Reading a minibinder's interface with a DUF86 protein

The target is a bacterial DUF86 domain-containing protein. Its binding site is a mostly helical surface, bordered by a loop, where hydrophobic and aromatic side chains lie among charged ones.

Target sequence: MPFDRTSGHLQDILAQITLAEEFLGELAPEEFAADILRLYAVVRCLEIISEASRRLDENLKSRHPEIDWRAVAGAGNVYRHSYERVLAKEIWKTVKLALPTLRTAVMSEPSS

The starting design is a 64-residue minibinder with two helices: GESPDERRRAIVASAEVELGKIEVEFAEAKAALARDPGNEEIRELVEYLSRAIARMKRQLAKAR

Modelled complex:
Amino acid sequence: MPFDRTSGHLQDILAQITLAEEFLGELAPEEFAADILRLYAVVRCLEIISEASRRLDENLKSRHPEIDWRAVAGAGNVYRHSYERVLAKEIWKTVKLALPTLRTAVMSEPSS
Amino acid sequence: GESPDERRRAIVASAEVELGKIEVEFAEAKAALARDPGNEEIRELVEYLSRAIARMKRQLAKAR
Repeated sequence: MPFDRTSGHLQDILAQITLAEEFLGELAPEEFAADILRLYAVVRCLEIISEASRRLDENLKSRHPEIDWRAVAGAGNVYRHSYERVLAKEIWKTVKLALPTLRTAVMSEPSS
Repeated sequence: GESPDERRRAIVASAEVELGKIEVEFAEAKAALARDPGNEEIRELVEYLSRAIARMKRQLAKAR
């Protein structure tokens, strides 16, 4: 097989999902919005996830239609607005509601 | 999943990377405002970034 960097990208995504969940912990949305260190630590995780997802091939993405890959790739736009309280709630929702589905998709891939 | 201290240190390290990026954005926003002093959107961004940086630095000092 030709060289394939997909495994590294999948590992990055999986590791950063785990970190984002650990950093968020059991915080409610309001508690998360008030904890600026955890907020920006999670923002960093989402940036890495977004970058790694843009490097995944289209065949892999087509196998997982339940994932909104444009939204994952555009996570940077979400945190560019991170300087407002409303964005903290969006980040909280992403970690709690979207990342578990992405983890399942990534874990189902052989090279992960 | 590690100890509370390990988790705190990881949070701090990750937030410090973001602080560095925000400081660069702040410098760029200030330069843009200097070129267009009446731009309300840029002014609001400069003020927001200034406050975010100050908050992050205070919390980092407490967490270290």

The helical part of the target's site includes Phe23, Ile36, Leu37 and Tyr40, along with the charged Glu22, Arg44 and Glu47. The loop contributes Arg80 through Tyr83.

Each variant mutates one binder residue and is compared with the incumbent, the best design so far. All structures and outcomes here come from computation, and none from a lab measurement.

Q: What happens on changing glutamate 18 to aspartate, in the first helix?

A: Predicted affinity is far lower. The binder's Glu18 rests against the target's Tyr40, Val43 and Arg44, despite the like charge of Glu47 nearby. With Asp18, the binder cannot be placed reliably on the target. Aspartate keeps the charge but is a carbon shorter, so lost reach is a plausible cause.

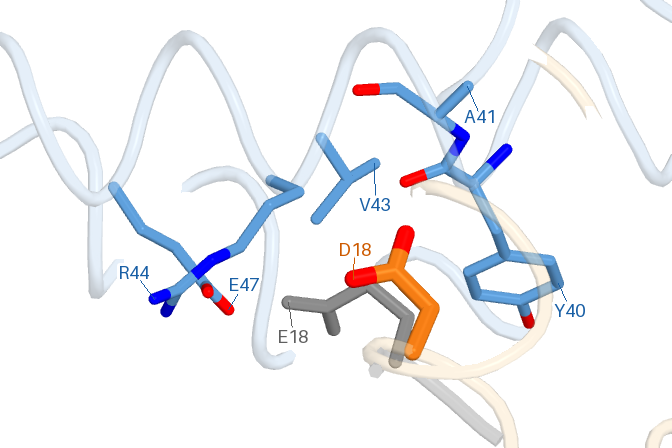
Glutamate 18 to aspartate, overlaid on the incumbent's pose, with the old side chain gray, the new one orange, and target residues including Tyr40, Arg44 and Glu47 blue. Only one of the repeated predictions is pictured each time, with dashes for its possible hydrogen bonds; the discussion ignores those that don't recur across predictions.

Q: How does valine 17 to tyrosine, one position earlier, compare?

A: Predicted affinity is about the same. Val17 leans on the target's Arg44, and Tyr17 keeps that contact while adding a hydrogen bond to it. Meanwhile, the binder's Ser14 loses its hydrogen bond to the backbone of target Ala41. Gain and loss may cancel, and valine stays.

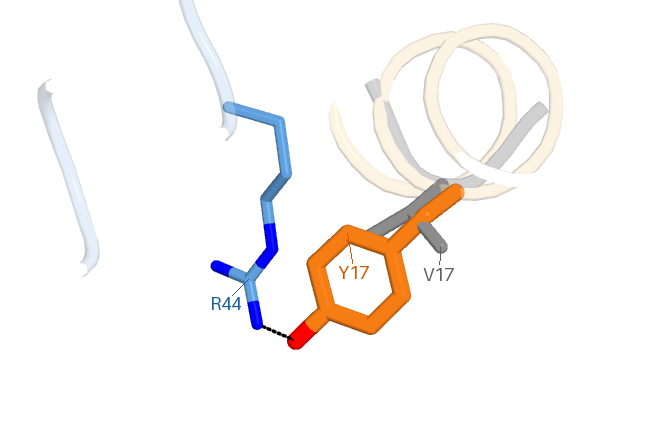
Valine 17 to tyrosine, beside the target's Arg44.

Q: What about alanine 15 to leucine, also in the first helix?

A: This variant is expected to be a much weaker binder. Ala15 sets its methyl group against the target's Leu37, whereas Leu15 yields no dependable model of the complex. The likely explanation is that the two proteins approach too closely here to admit a bulky side chain.

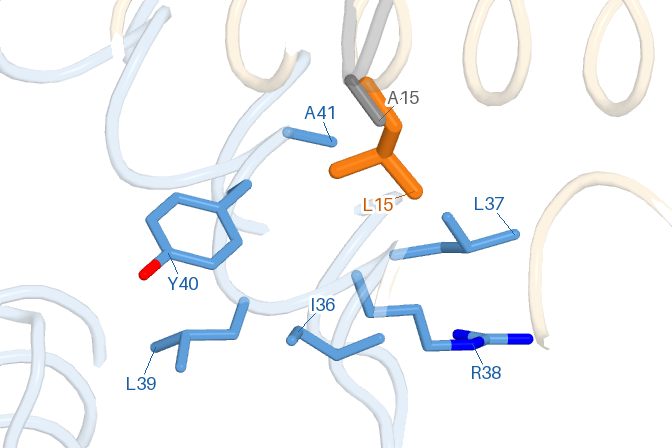
Alanine 15 to leucine, overlaid on the incumbent's pose, with target residues Ile36 through Ala41.

Q: What does alanine 10 to arginine do, earlier in that helix?

A: Predicted affinity is lower. Like alanine, Arg10 touches the target's Phe23, and it adds a salt bridge to Glu22. However, binder Ser14 loses its hydrogen bond to target Ala41, and binder Glu18 parts from target Val43. The long side chain may shift the helix at a cost the salt bridge cannot repay.

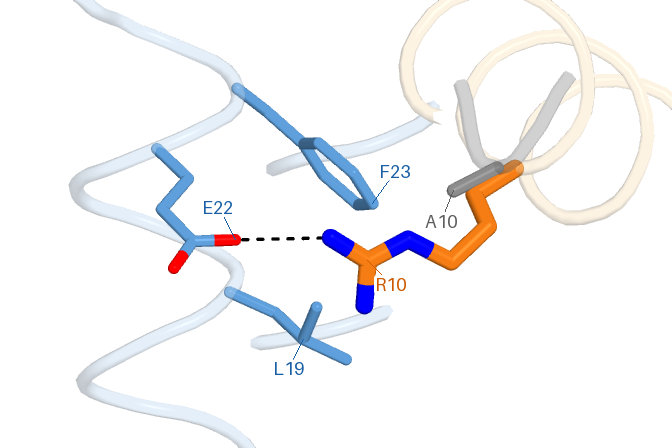
Alanine 10 to arginine, with the target's Leu19, Glu22 and Phe23.

Q: And glutamate 25 to aspartate, farther along the first helix?

A: There is little change in predicted affinity. Neither side chain makes a consistent contact with the target in this comparison, so shortening it probably removes nothing important. The starting design remains the incumbent.

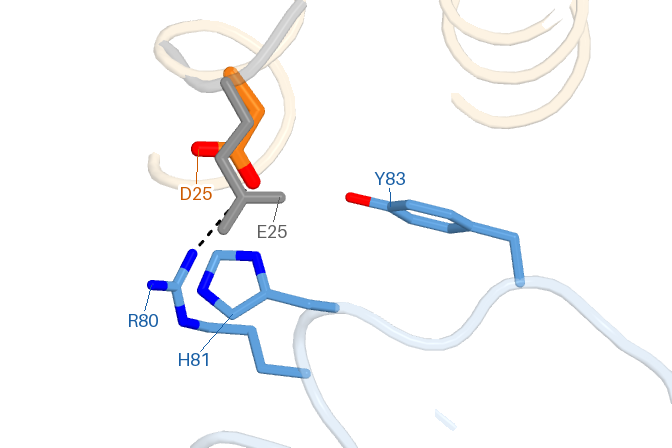
Glutamate 25 to aspartate, with the target's Arg80, His81 and Tyr83.

Q: In the second helix, how does glutamine 59 to glutamate fare?

A: The variant is expected to be a stronger binder, and it becomes the incumbent. The two side chains have similar shapes, and both lie against the target's Ile36 and Leu37. Elsewhere, binder Lys21 now nestles against its salt-bridge partner, target Glu47. The local contacts do not explain why a negative charge helps.

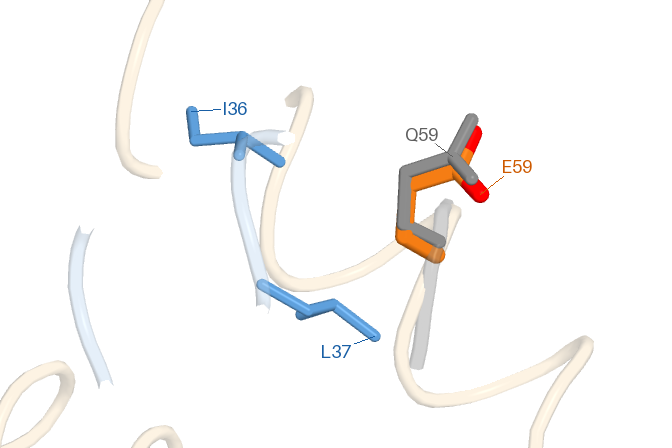
Glutamine 59 to glutamate, beside the target's Ile36 and Leu37.

Q: What comes of glutamate 2 to leucine, in the binder's opening loop?

A: Predicted affinity is higher, so Leu2 joins Glu59 in the incumbent. Glu2 has no lasting contact, while Leu2 settles against the target's Glu22. The binder's Arg7 also meets Glu22 and forms a salt bridge. Removing a negative charge may make that acidic residue easier to approach. The first helix adjusts too: Ser14 trades its Phe23 contact and Ala41 hydrogen bond for contact with target Arg44, and Glu18 leaves target Val43.

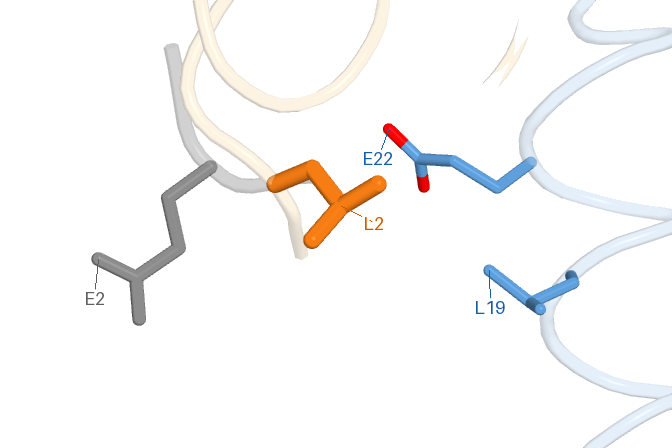
Glutamate 2 to leucine, with the target's Leu19 and Glu22.

Q: What is the effect of arginine 55 to isoleucine, in the second helix?

A: Predicted affinity holds level, and the mutation is not kept. Both side chains contact the target's Ile36. Arginine has a hydrocarbon stem beneath its charged tip, and isoleucine can presumably supply a similar nonpolar surface.

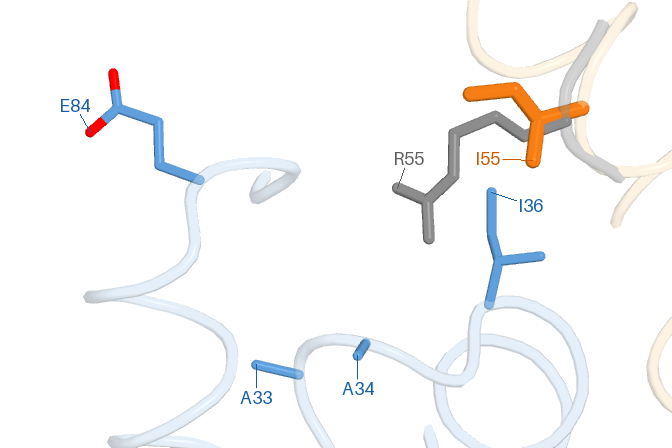
Arginine 55 to isoleucine, with the target's Ala33, Ala34, Ile36 and Glu84.

Q: How about arginine 55 to glycine?

A: This variant is expected to bind about as well as the incumbent. Gly55 only grazes the target's Ile36. Binder Ser14 regains its Phe23 contact and Ala41 hydrogen bond, and Lys21 presses against target Glu47, while Ser14 and Glu18 lose contact with target Arg44. Position 55 appears tolerant, though these shifts could mask a local loss. Arginine stays.

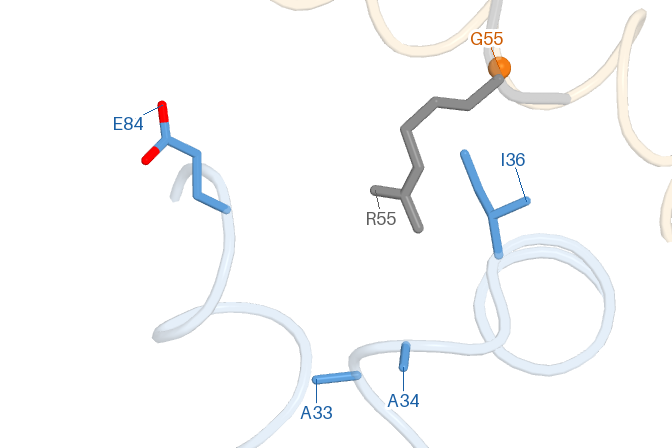
Arginine 55 to glycine, with the target's Ala33, Ala34, Ile36 and Glu84.

Q: Next door, what does methionine 56 to valine do?

A: It leaves predicted affinity roughly unchanged. Valine is shorter and branched, yet it still reaches methionine's partners on the target, Ile36 and Tyr40. Binder Ser14 and Glu18 exchange some contacts along the way. Either hydrophobic residue seems adequate, and methionine is retained.

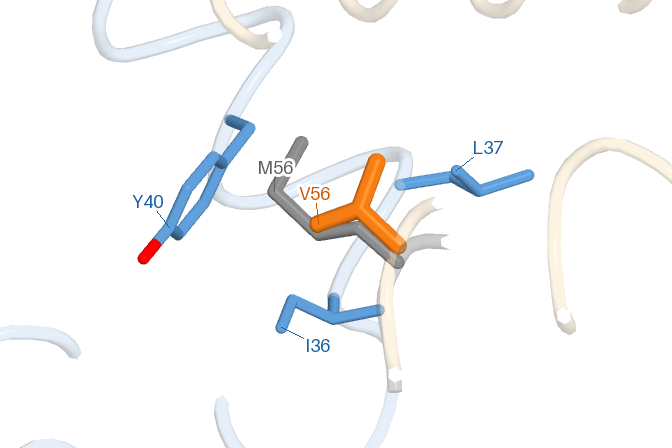
Methionine 56 to valine, with the target's Ile36, Leu37 and Tyr40.

Q: Back in the first helix, what about isoleucine 11 to valine?

A: The two designs have similar predicted affinity. Ile11 sits among the target's Phe23, Leu37, Arg38 and Ala41, and Val11 touches them all as well. Isoleucine's extra carbon looks dispensable, but with no gain from removing it, the incumbent stands.

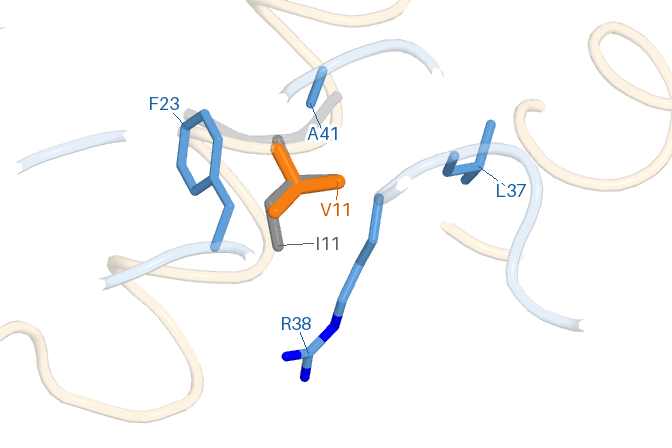
Isoleucine 11 to valine, with the target's Phe23, Leu37, Arg38 and Ala41.

Q: How does leucine 45 to phenylalanine, in the second helix, turn out?

A: No real difference in affinity is predicted. Leu45 has no persistent target contact in this incumbent, and the phenylalanine ring merely brushes the target's Arg80. The added bulk probably buries too little surface to matter, and leucine stays.

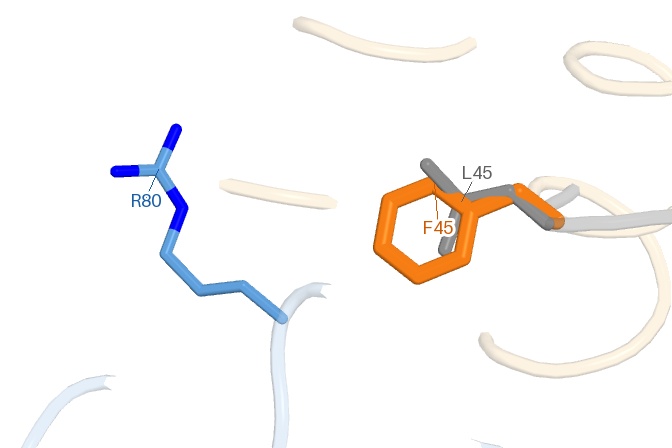
Leucine 45 to phenylalanine, with the target's Arg80.

Q: What follows from glutamate 18 to arginine, reversing a charge in the first helix?

A: The result is expected to be a weaker binder. In this incumbent, Glu18 lies against the target's Tyr40 and Arg44 and forms a salt bridge with Arg80. Arg18 keeps Tyr40 and Arg44, adds Val43, and turns the like-charge encounter with Glu47 into a salt bridge. That looks attractive, but losing the Arg80 pairing and bringing a positive charge near the target's arginines may cost more.

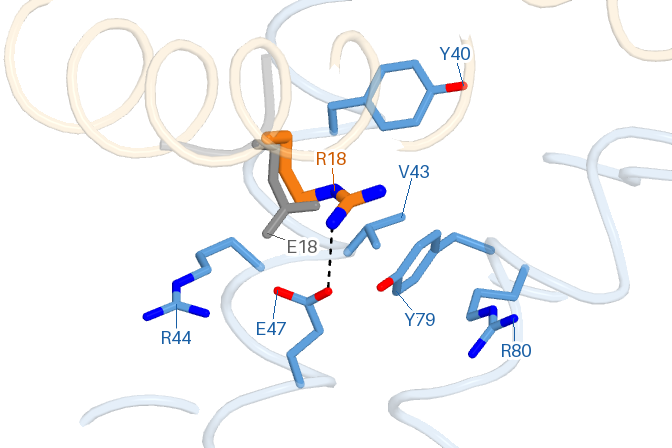
Glutamate 18 to arginine, with target residues including Tyr40, Arg44, Glu47 and Arg80.

Q: What happens with glutamate 59 to serine, in the second helix?

A: Predicted affinity stays about where it is. Glu59 spans the target's Ile36 and Leu37, while the smaller serine reaches only Leu37. Binder Glu18 recovers its contact with target Val43, which may compensate. A negative charge at 59 thus seems optional, although glutamate is carried forward.

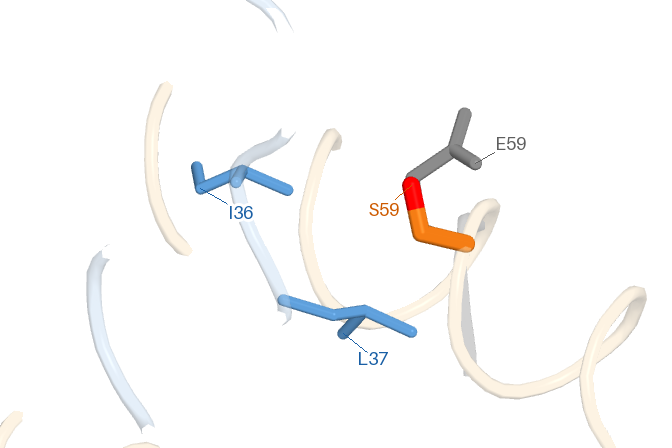
Glutamate 59 to serine, beside the target's Ile36 and Leu37.

Q: How does alanine 52 to leucine, midway along the second helix, compare?

A: Predicted affinity is higher, making this the new incumbent. Ala52 only skims the target's Ile36 and Tyr40, whereas Leu52 sits against Tyr40. Binder Leu45 gains contact with target His81, and binder Tyr48 gives up a hydrogen bond to Tyr40. Leucine probably fills spare room beside the aromatic ring, burying enough nonpolar surface to outweigh that loss.

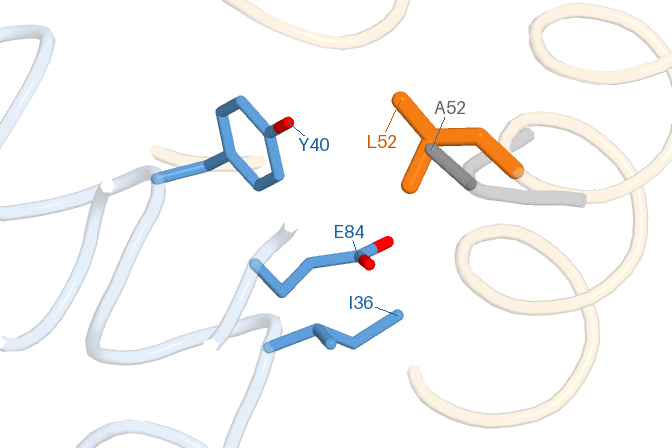
Alanine 52 to leucine, with the target's Ile36, Tyr40 and Glu84.

Q: What does glutamate 18 to phenylalanine do in the first helix?

A: It gives a lower predicted affinity, so glutamate stays. Glu18 contacts the target's Tyr40 and Arg44. Phe18 keeps Tyr40 and reaches Val43, Glu47 and Tyr79, but leaves Arg44. Ser14 and Lys21 of the binder regain some earlier contacts, yet Ile11, Ser14 and Ile22 lose target Ala41, Arg44 and Tyr40, respectively. The rigid ring may be accommodated at its neighbors' expense.

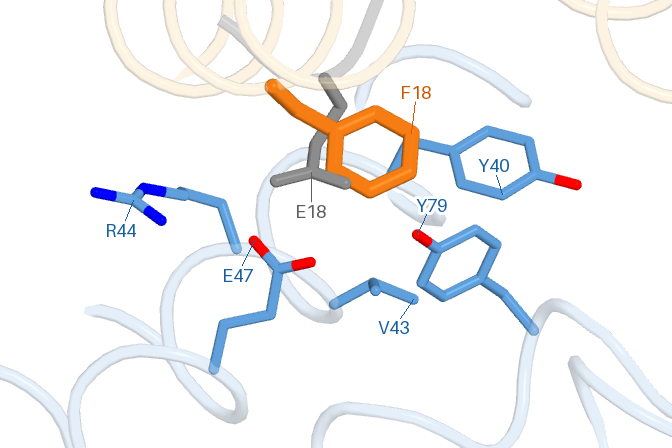
Glutamate 18 to phenylalanine, with the target's Tyr40, Val43, Arg44, Glu47 and Tyr79.

The best design overall combines glutamine 59 to glutamate, glutamate 2 to leucine and alanine 52 to leucine. Its interface is modelled with confidence, and it is expected to be a much stronger binder than the starting design.

Its sequence is: GLSPDERRRAIVASAEVELGKIEVEFAEAKAALARDPGNEEIRELVEYLSRLIARMKRELAKAR

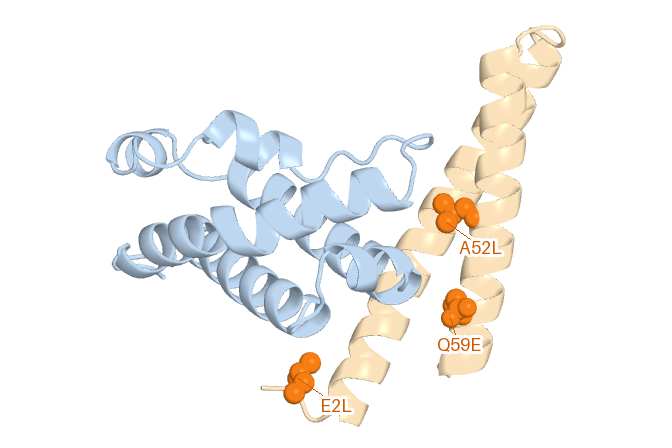
The whole final complex, with the target pale blue, the binder pale orange, and side chains that differ from the start as orange spheres.

So what does this target want from a binder? The predictions favor nonpolar cover for its Phe23, Ile36, Leu37 and Tyr40. The binder supplies this through Ala10, Ile11, Ala15 and Ile22 on the first helix, and Leu52, Met56 and Leu60 on the second. Size has to suit the spot: leucine beats alanine at 52, alanine is preferred at 10 and 15, and valine is sufficient at 11 or 56.

Around that patch, the predictions favor glutamate at binder position 18, lying along target Tyr40 and Arg44, over the shorter, positive and aromatic alternatives tried. Binder Lys21 and Arg7 form salt bridges with target Glu47 and Glu22, and leucine suits position 2 better than glutamate does. At 59, glutamate is favored over glutamine, with serine doing about as well as glutamate. Binder Tyr48 lies against the target's loop, while positions 25, 45 and 55 tolerate the mutations tried.

The things to avoid, by these predictions, are bulk at 15, arginine at 10 and replacing Glu18. A new salt bridge or hydrogen bond needs to be weighed against whatever the rest of the interface gives up to make it.